# Side-chain substitutions in a nanobody directed at a response regulator receiver protein

Arginine poses an awkward problem for a binder. Its charged tip invites salt bridges and hydrogen bonds, while its flexible stem offers a nonpolar surface, and water competes for every polar contact. The site examined here, on a response regulator receiver protein from Desulfotignum, combined several arginines with a leucine on a largely helical surface. Every structure and every effect on binding reported below came from computation rather than experiment.

Target sequence: MKIILVDDETKFINMLARRLSLRGLDADVAYSGEQALEKAAQTRYDIAVLDMKMPGMSGLALKNKLLKKLPDIKFIFVTGHGGVDKNGNSDLSEEIFLAKPLNIDTLIDTIQQQIHPHK

Starting nanobody (VHH, 118 residues): QVQLQESGGGLVQPGGSLRLSCIASGRSLIPYAMGWFRQVPGKERTFVSGIEWESGSTYYVNSVKGRFTISRDRAKNTVYLQMNSLKPEDTAVYYCAADYYNGAENYWGQGTQVTVSS

The two are predicted to dock like this:
């Protein structure tokens, strides 16, 4: 299983990758949507963890571009506050959202549920 | 600064056992987690085992489950890897790693060689 973590807050996303690695979860980091797309051209990812608000390319825009390259990829969105219009966007109604500050145990459980949906 | 010192590597026959130790020292002595990675020449480091420091929850790569056991001694700031039923495929440099909230990257030891050969 291969994970990509996308967030422009470099200190935060590097810490998250570090925490995942010691639980045996292999994750690449990208600091922008463009970098994420470049990495997705070289590596197949099973899960993308996307920050919703990033300069240049939003998490939603990145999701749509990643699906073109990796149609089986699963998504987990991370949001800092209620700037996300979940009720008005049908593309977002099926998505998983986790709030910042992110609980690492919750993220790991969510990742494992995406890969092993039973139990 | 945190310093990690591994020990316990060596040469062993297939089916044998080794116990690796890693002592953490420095200003921040309460990690979030510690664990072990291994590296074969020409390849990237790969995860072997990890342990969460406070909870004691353990994690293993599938190829070592049932053979390796990670543990920690909180009083000594030490993590251990008991390696049983060793196979030639386990031959690698083993690195201790520690995750502290205040760091941007894992702290790493200098590595200890494990060689499994008849």
């Amino acid at each position: 299983m291969k994970i990509i973590l996308v967030d422009d807050e470099t200190k935060f996303i590097n810490m998250l990758a570090r925490r995942l690695s010691l639980r045996g979860l292999d994750a690449d980091v990208a600091y922008s949507g463009e970098q994420a797309l470049e990495k997705a051209a070289q590596t197949r990812y099973d899960i993308a963890v996307l920050d919703m608000k990033m300069p240049g390319m939003s998490g939603l825009a990145l999701k749509n571009k990643l699906l073109k390259k990796l149609p089986d990829i699963k998504f987990i969105f991370v949001t800092g506050h209620g700037g996300v219009d979940k009720n008005g966007n049908s593309d977002l109604s099926e998505e998983i959202f986790l709030a910042k500050p992110l609980n690492i145990d919750t993220l790991i459980d969510t990742i494992q549920q995406q890969i092993h949906p039973h139990k | 600064q945190v310093q990690l010192q591994e020990s316990g590597g060596g040469l062993v026959q297939p089916g044998g056992s080794l116990r690796l130790s890693c002592i953490a020292s420095g200003r921040s002595l309460i990690p979030y987690a510690m664990g072990w990675f291994r590296q074969v020449p020409g390849k990237e480091r790969t995860f072997v085992s990890g342990i969460e420091w406070e909870s004691g929850s353990t994690y293993y790569v599938n190829s070592v489950k049932g053979r390796f056991t990670i543990s920690r001694d909180r009083a000594k700031n030490t993590v251990y890897l008991q390696m049983n039923s060793l196979k030639p495929e386990d031959t690698a440099v083993y690195y201790c790693a520690a995750d502290y909230y205040n760091g941007a990257e894992n702290y790493w030891g200098q590595g200890t060689q494990v060689t499994v050969s008849s």

Residues were numbered sequentially along each chain, not by an antibody convention. In the starting model, the binder's CDR loops and the framework residues Phe37 and Phe47 met target Arg18, Arg19, Ser21, Leu22, Arg23 and Gly24. Each mutant was made from the baseline, meaning the best design up to that point, and compared with it. All substitutions were in the binder.

## 1. E52Y and D99Q

Binder Glu52, in CDR2, formed a salt bridge with target Arg23 but lay near the like charge of target Asp105. Binder Asp99, in CDR3, formed salt bridges with target Arg18 and Arg19 and rested against Leu22. With E52Y and D99Q, the binder's predicted hold on the target was far weaker, and the baseline was retained.

No reliable complex could be modelled. Removing both carboxylates probably left the arginines without charge partners, although the two effects could not be separated.

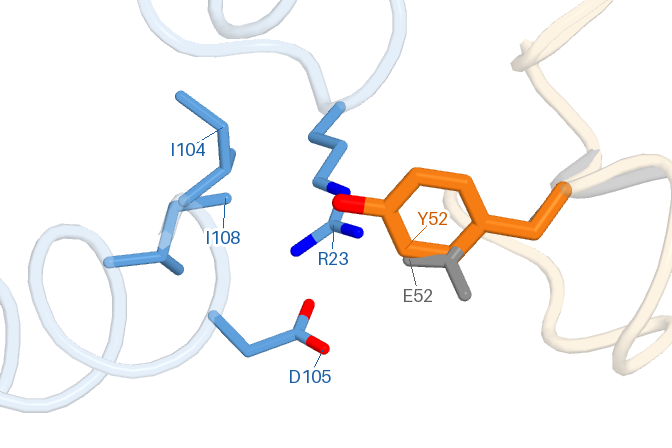
E52Y, laid onto the baseline pose, is shown with target Arg23, Ile104 and Asp105, with the old side chain gray, the new one orange and target residues blue. Throughout, dashed lines are the polar contacts of just the one model drawn; only those that persist from model to model count as bonds in the text.

## 2. Y32T

Binder Tyr32, in CDR1, lay against target Arg19 and hydrogen-bonded to Arg23. In silico, Y32T left affinity essentially unaltered, and it was not adopted.

Thr32 only grazed Arg23, and binder Asp99 stopped packing against Arg18. In this background, the tyrosine's contacts apparently brought little net benefit.

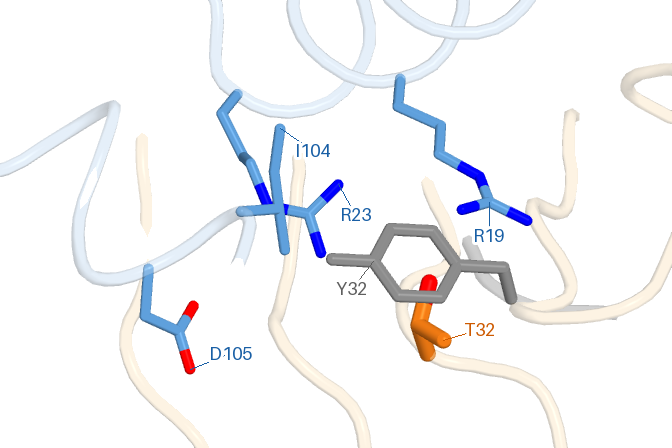
Y32T is shown with target Arg19, Arg23, Ile104 and Asp105.

## 3. E105Q and N106L

In CDR3, binder Glu105 made marginal contact with target Arg18, while Asn106 packed against Arg18 and hydrogen-bonded to Ser21. The double mutant was predicted to be a stronger binder than the baseline and replaced it.

Gln105 remained peripheral. Leu106 gave up the hydrogen bond but reached target Leu22 as well as Arg18, and binder Asp99 no longer packed against Arg19. Added nonpolar contact was a plausible source of the gain, though neither substitution was tested alone.

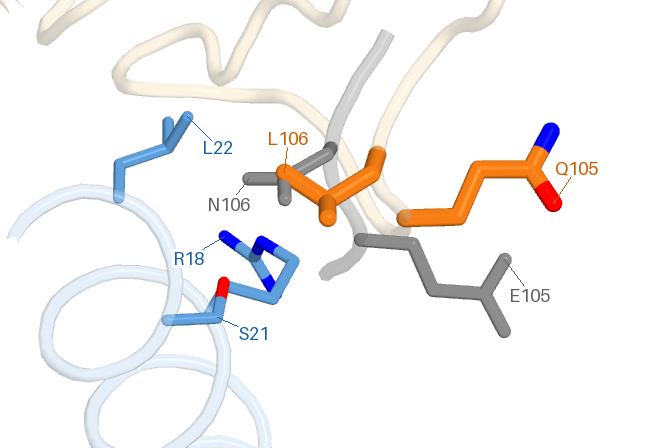
N106L and E105Q are shown with target Arg18, Ser21 and Leu22.

## 4. G35K

Binder Gly35, in CDR1, lightly touched target Leu22. In the G35K mutant, the computed hold on the target was much weaker, so the baseline stood.

The binder had no dependable placement. Lysine probably crowded the space that glycine left for Leu22, while bringing positive charge toward an already basic surface.

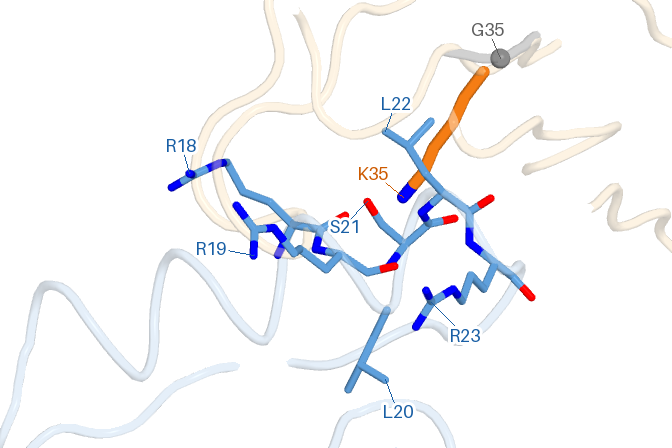
G35K, laid onto the baseline pose, is shown with target residues Arg18 through Arg23.

## 5. D99P and Y101L

Binder Asp99 formed salt bridges with target Arg18 and Arg19, whereas Tyr101, also in CDR3, only brushed Arg19. In silico, D99P with Y101L lowered affinity sharply, and the pair was discarded.

The modelled complex was too uncertain to assign contacts. Proline cannot form salt bridges and restricts the backbone, either of which could have disturbed CDR3. A contribution from Y101L was not excluded.

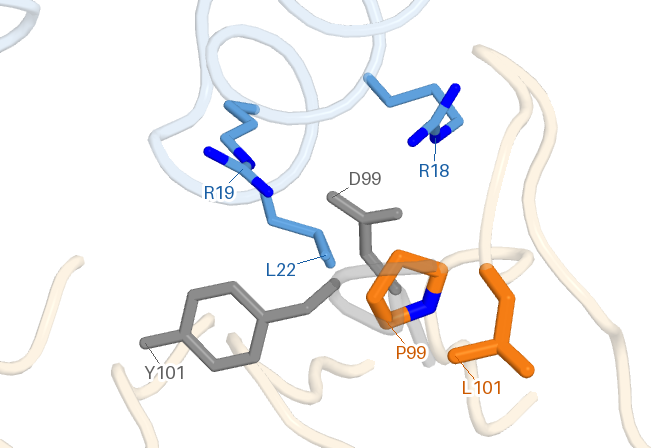
D99P and Y101L, laid onto the baseline pose, are shown with target Arg18, Arg19 and Leu22.

## 6. G35R and Y59R

Binder Gly35 sat at the edge of target Leu22, and Tyr59, in CDR2, lay against Arg23. This mutant was predicted to be a far weaker binder than the baseline and was rejected.

No convincing binding arrangement emerged. As with G35K, a long cationic side chain at position 35 may have been enough to disrupt the interface. Arg59 could have added repulsion with target Arg23.

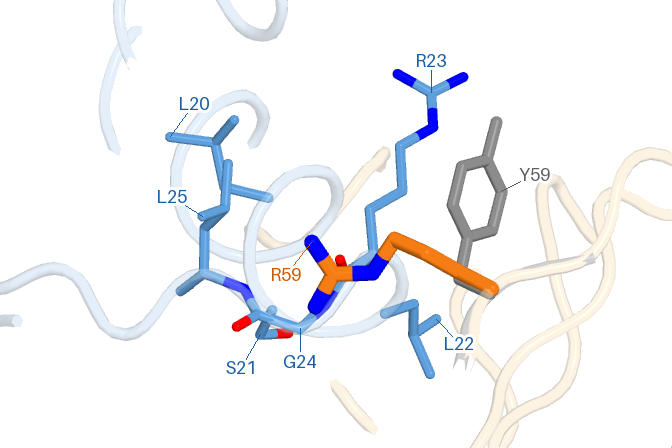
Y59R, laid onto the baseline pose, is shown with target Leu22, Arg23 and Gly24.

## 7. D99Y and G103D

Binder Asp99 paired with target Arg18 and Arg19, and the backbone of Gly103, in CDR3, hydrogen-bonded to Arg18. With D99Y and G103D, the modelled hold on the target was greatly weakened, and neither was kept.

The binder's position was unresolved. A carboxylate elsewhere in the loop did not rescue the mutant, perhaps because the charge needed precise placement or because the loop relied on glycine's flexibility.

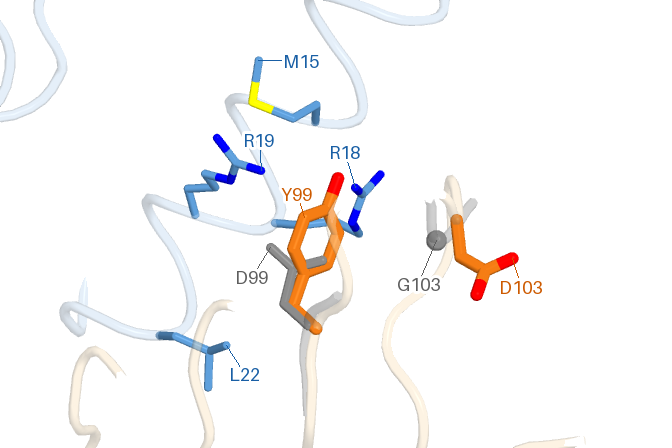
D99Y and G103D, laid onto the baseline pose, are shown with target Met15, Arg18, Arg19 and Leu22.

## 8. Y32F and D99Y

Binder Tyr32 contacted target Arg19 and Arg23, beside the salt bridges of Asp99. In silico, Y32F with D99Y reduced affinity severely, leaving the baseline in place.

No trustworthy complex was obtained. Phenylalanine lacks the hydroxyl of tyrosine, but Y32T had already shown tolerance at position 32. Loss of Asp99, shared with mutants 1, 5 and 7, was the likelier cause.

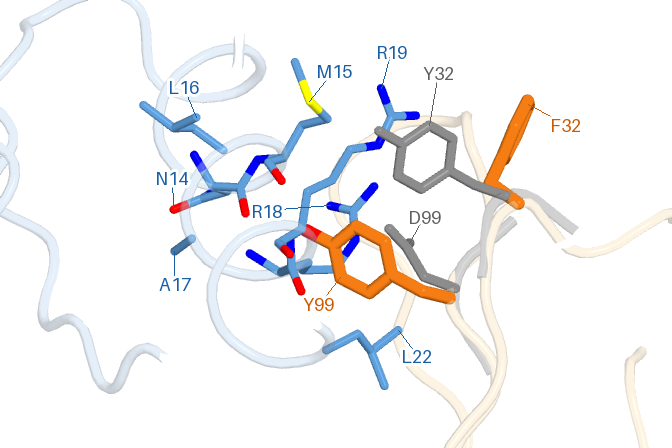
D99Y and Y32F, laid onto the baseline pose, are shown with target Met15, Arg18, Arg19 and Leu22.

## 9. E52I and E54S

In CDR2, binder Glu52 bridged to target Arg23 while lying close to target Asp105, and Glu54 had no persistent target contact. The double mutant was computed to bind more strongly and became the baseline.

Ile52 packed against Arg23, and Ser54 stayed clear of the target. A compact aliphatic side chain may have fitted the arginine's stem while relieving repulsion from Asp105, together outweighing the lost salt bridge. The share due to E54S was unknown.

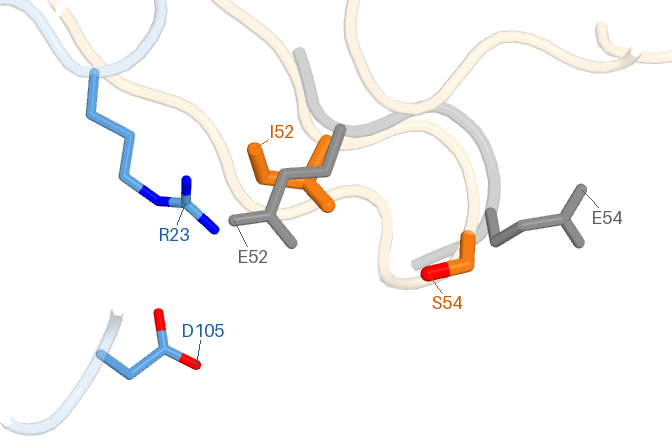
E52I and E54S are shown with target Arg23 and Asp105.

## 10. Y59E and A104G

Binder Tyr59 rested on target Arg23, and the backbone of binder Ala104, in CDR3, hydrogen-bonded to Arg18. With Y59E and A104G, the predicted hold on the target was weaker, and the pair was dropped.

Glu59 still packed against Arg23 but formed no salt bridge, and Gly104 only skimmed Arg18. Hydrogen bonds from binder Tyr32 to Arg23 and from Gly103 to Arg18 also disappeared. A smaller packing surface, a looser CDR3, or both could have been responsible.

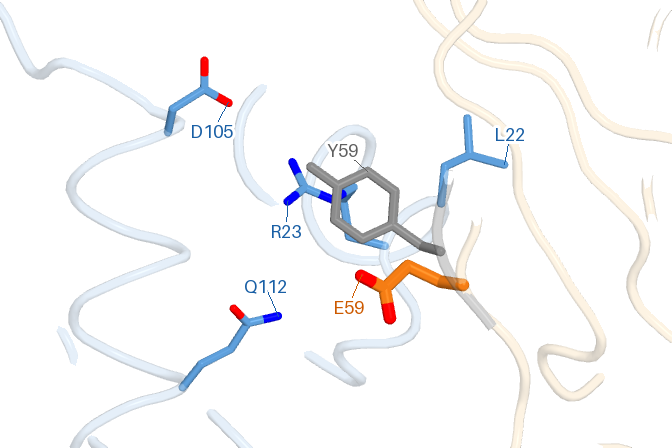
Y59E is shown with target Leu22, Arg23 and Asp105.

## 11. I52F

Binder Ile52 packed against target Arg23. In silico, I52F lowered affinity by a large margin, so isoleucine was retained.

Phe52 also lay against Arg23, which now hydrogen-bonded to binder Tyr59 instead of Tyr32. This exchange did not readily explain so large a loss. The bulkier ring may have fitted poorly, suggesting that shape mattered here as well as nonpolar character.

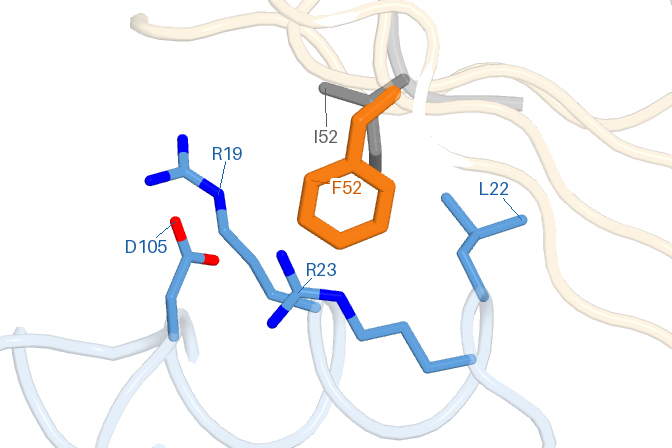
I52F is shown with target Arg19, Leu22, Arg23 and Asp105.

## 12. L106I

Binder Leu106 contacted target Arg18 and Leu22. The L106I mutant was about equal to the baseline in predicted binding and was not carried forward.

Ile106 kept Arg18 but lost Leu22, and binder Phe37 no longer packed against Ser21. An aliphatic side chain of this size seemed sufficient, even without the Leu22 contact.

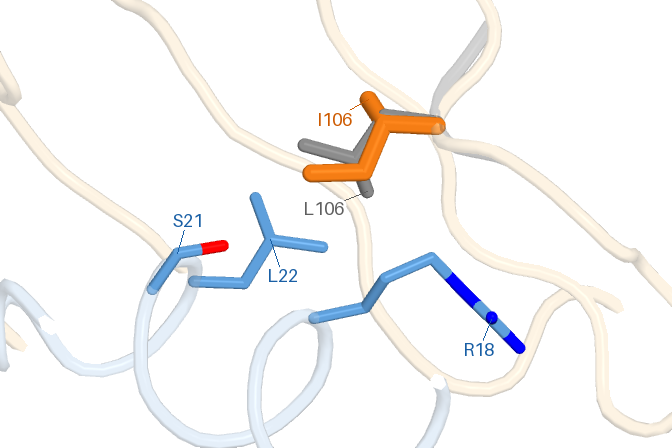
L106I is shown with target Arg18, Ser21 and Leu22.

## 13. I52H and D99R

Binder Ile52 lay against target Arg23, and Asp99 was salt-bridged to Arg18 and Arg19. With I52H and D99R, the computed hold on the target was far weaker, and the baseline was kept.

The complex could not be modelled with confidence. Charge reversal at position 99 probably turned attraction into repulsion, and histidine returned a ring to position 52. Either could have contributed.

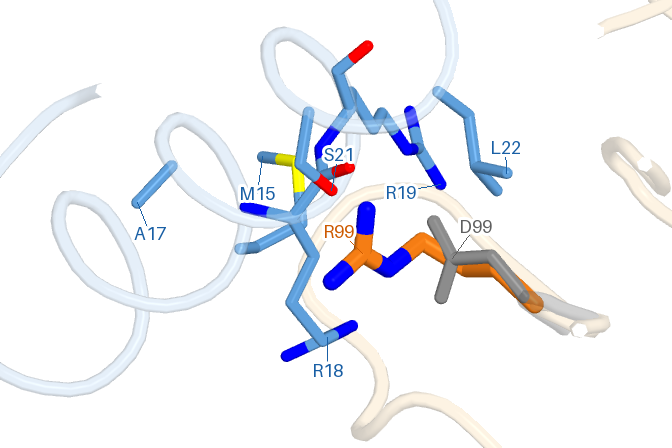
D99R, laid onto the baseline pose, is shown with target Arg18, Arg19 and Leu22.

## 14. Y32W and L106G

Binder Tyr32 packed against target Arg19 and Arg23 and hydrogen-bonded to the latter, while Leu106 covered Arg18 and Leu22. In silico, Y32W with L106G lowered affinity, and both were set aside.

Trp32 contacted target Arg19 and Ile104 but left Arg23, and Gly106 scarcely reached Arg18. New hydrogen bonds joined binder Tyr59 to Arg23 and the backbones of Tyr100 and Tyr101 to Arg19. These apparently did not offset the lost leucine packing, the enlarged ring, or both.

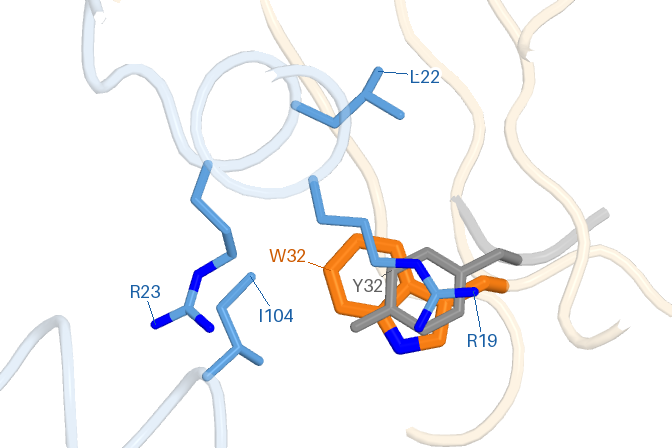
Y32W is shown with target Arg19, Leu22, Arg23 and Ile104.

## 15. Y32T

Binder Tyr32 still contacted target Arg19 and Arg23, now in a baseline carrying the substitutions of mutants 3 and 9. The Y32T mutant was predicted to be the stronger binder and became the new baseline.

Thr32 hydrogen-bonded to Arg23, and the binder shifted on the target. Binder Ala33 gained contact with Arg23, Phe37 moved from Ser21 to Arg18, and Phe47 exchanged Arg23 and Gly24 for Ser21. The smaller side chain may have permitted this resettling. Since Y32T had been neutral in mutant 2, its benefit appeared to depend on the intervening substitutions.

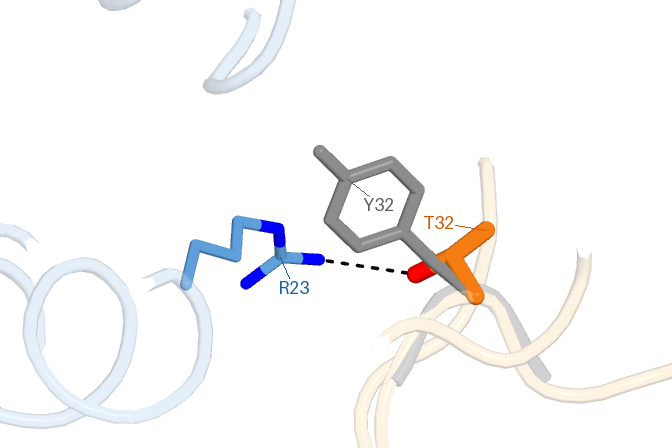
Y32T is shown with target Arg23, with the previous binder laid onto the new pose.

## 16. L29G and Y101V

Neither binder Leu29, in CDR1, nor Tyr101, in CDR3, made lasting contact with the target. With L29G and Y101V, the predicted hold on the target was essentially unchanged, and the baseline was retained.

Neither new residue engaged the target steadily, consistent with both positions lying outside the interface in this pose.

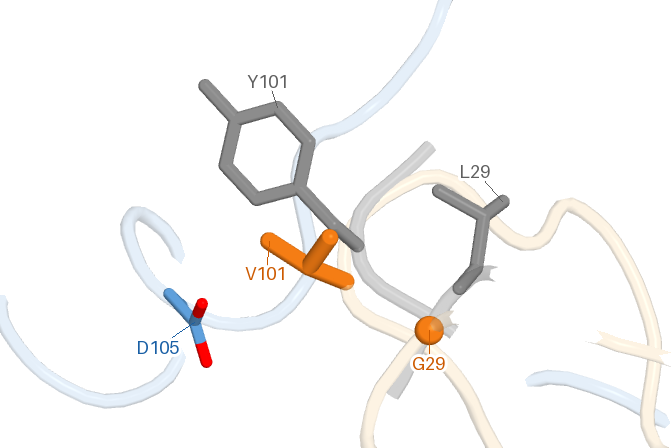
Y101V and L29G are shown with target Asp105.

## Final design and the preferences of the site

The best design was mutant 15, carrying Y32T, E52I, E54S, E105Q and N106L. It was predicted to bind far more strongly than the starting nanobody, with a confidently modelled interface.

Final sequence: QVQLQESGGGLVQPGGSLRLSCIASGRSLIPTAMGWFRQVPGKERTFVSGIIWSSGSTYYVNSVKGRFTISRDRAKNTVYLQMNSLKPEDTAVYYCAADYYNGAQLYWGQGTQVTVSS

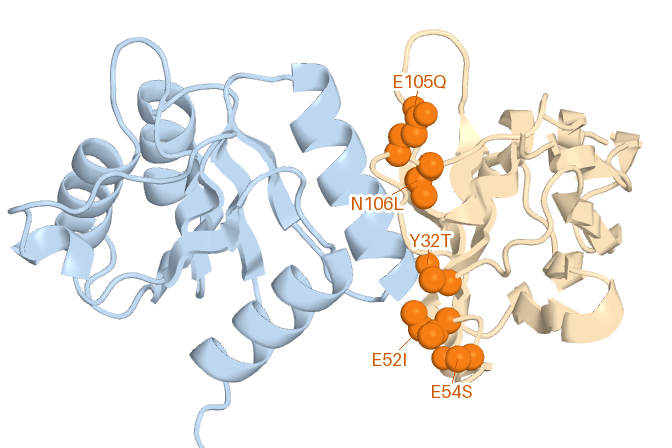
The final complex is shown with the target pale blue, the binder pale orange and side chains differing from the start as orange spheres.

The predictions favored meeting the target's arginines with well-placed acids and close nonpolar packing. Binder Asp99 finally formed salt bridges with target Arg19 and Arg23, while framework Glu44 paired with Arg18 and the Gly103 backbone bonded to Arg19. Every mutant lacking Asp99 fared far worse, although each carried a second substitution.

Target Leu22 was surrounded by binder Ala33, Phe37, Phe47 and Leu106. The leucine also covered target Met15, Arg18 and Arg19, with binder Trp108 adding contact to Arg18. Position 106 accepted leucine or isoleucine about equally. Around target Arg23, the models favored a compact aliphatic residue at binder position 52, retention of Tyr59 and, in the later background, a small hydrogen-bonding threonine at 32.

The predictions argued against replacing binder Asp99, putting a long cationic side chain in place of Gly35, or placing a ring at position 52. More tentatively, they disfavored stripping the side chain from position 106 or keeping an acid close to target Asp105.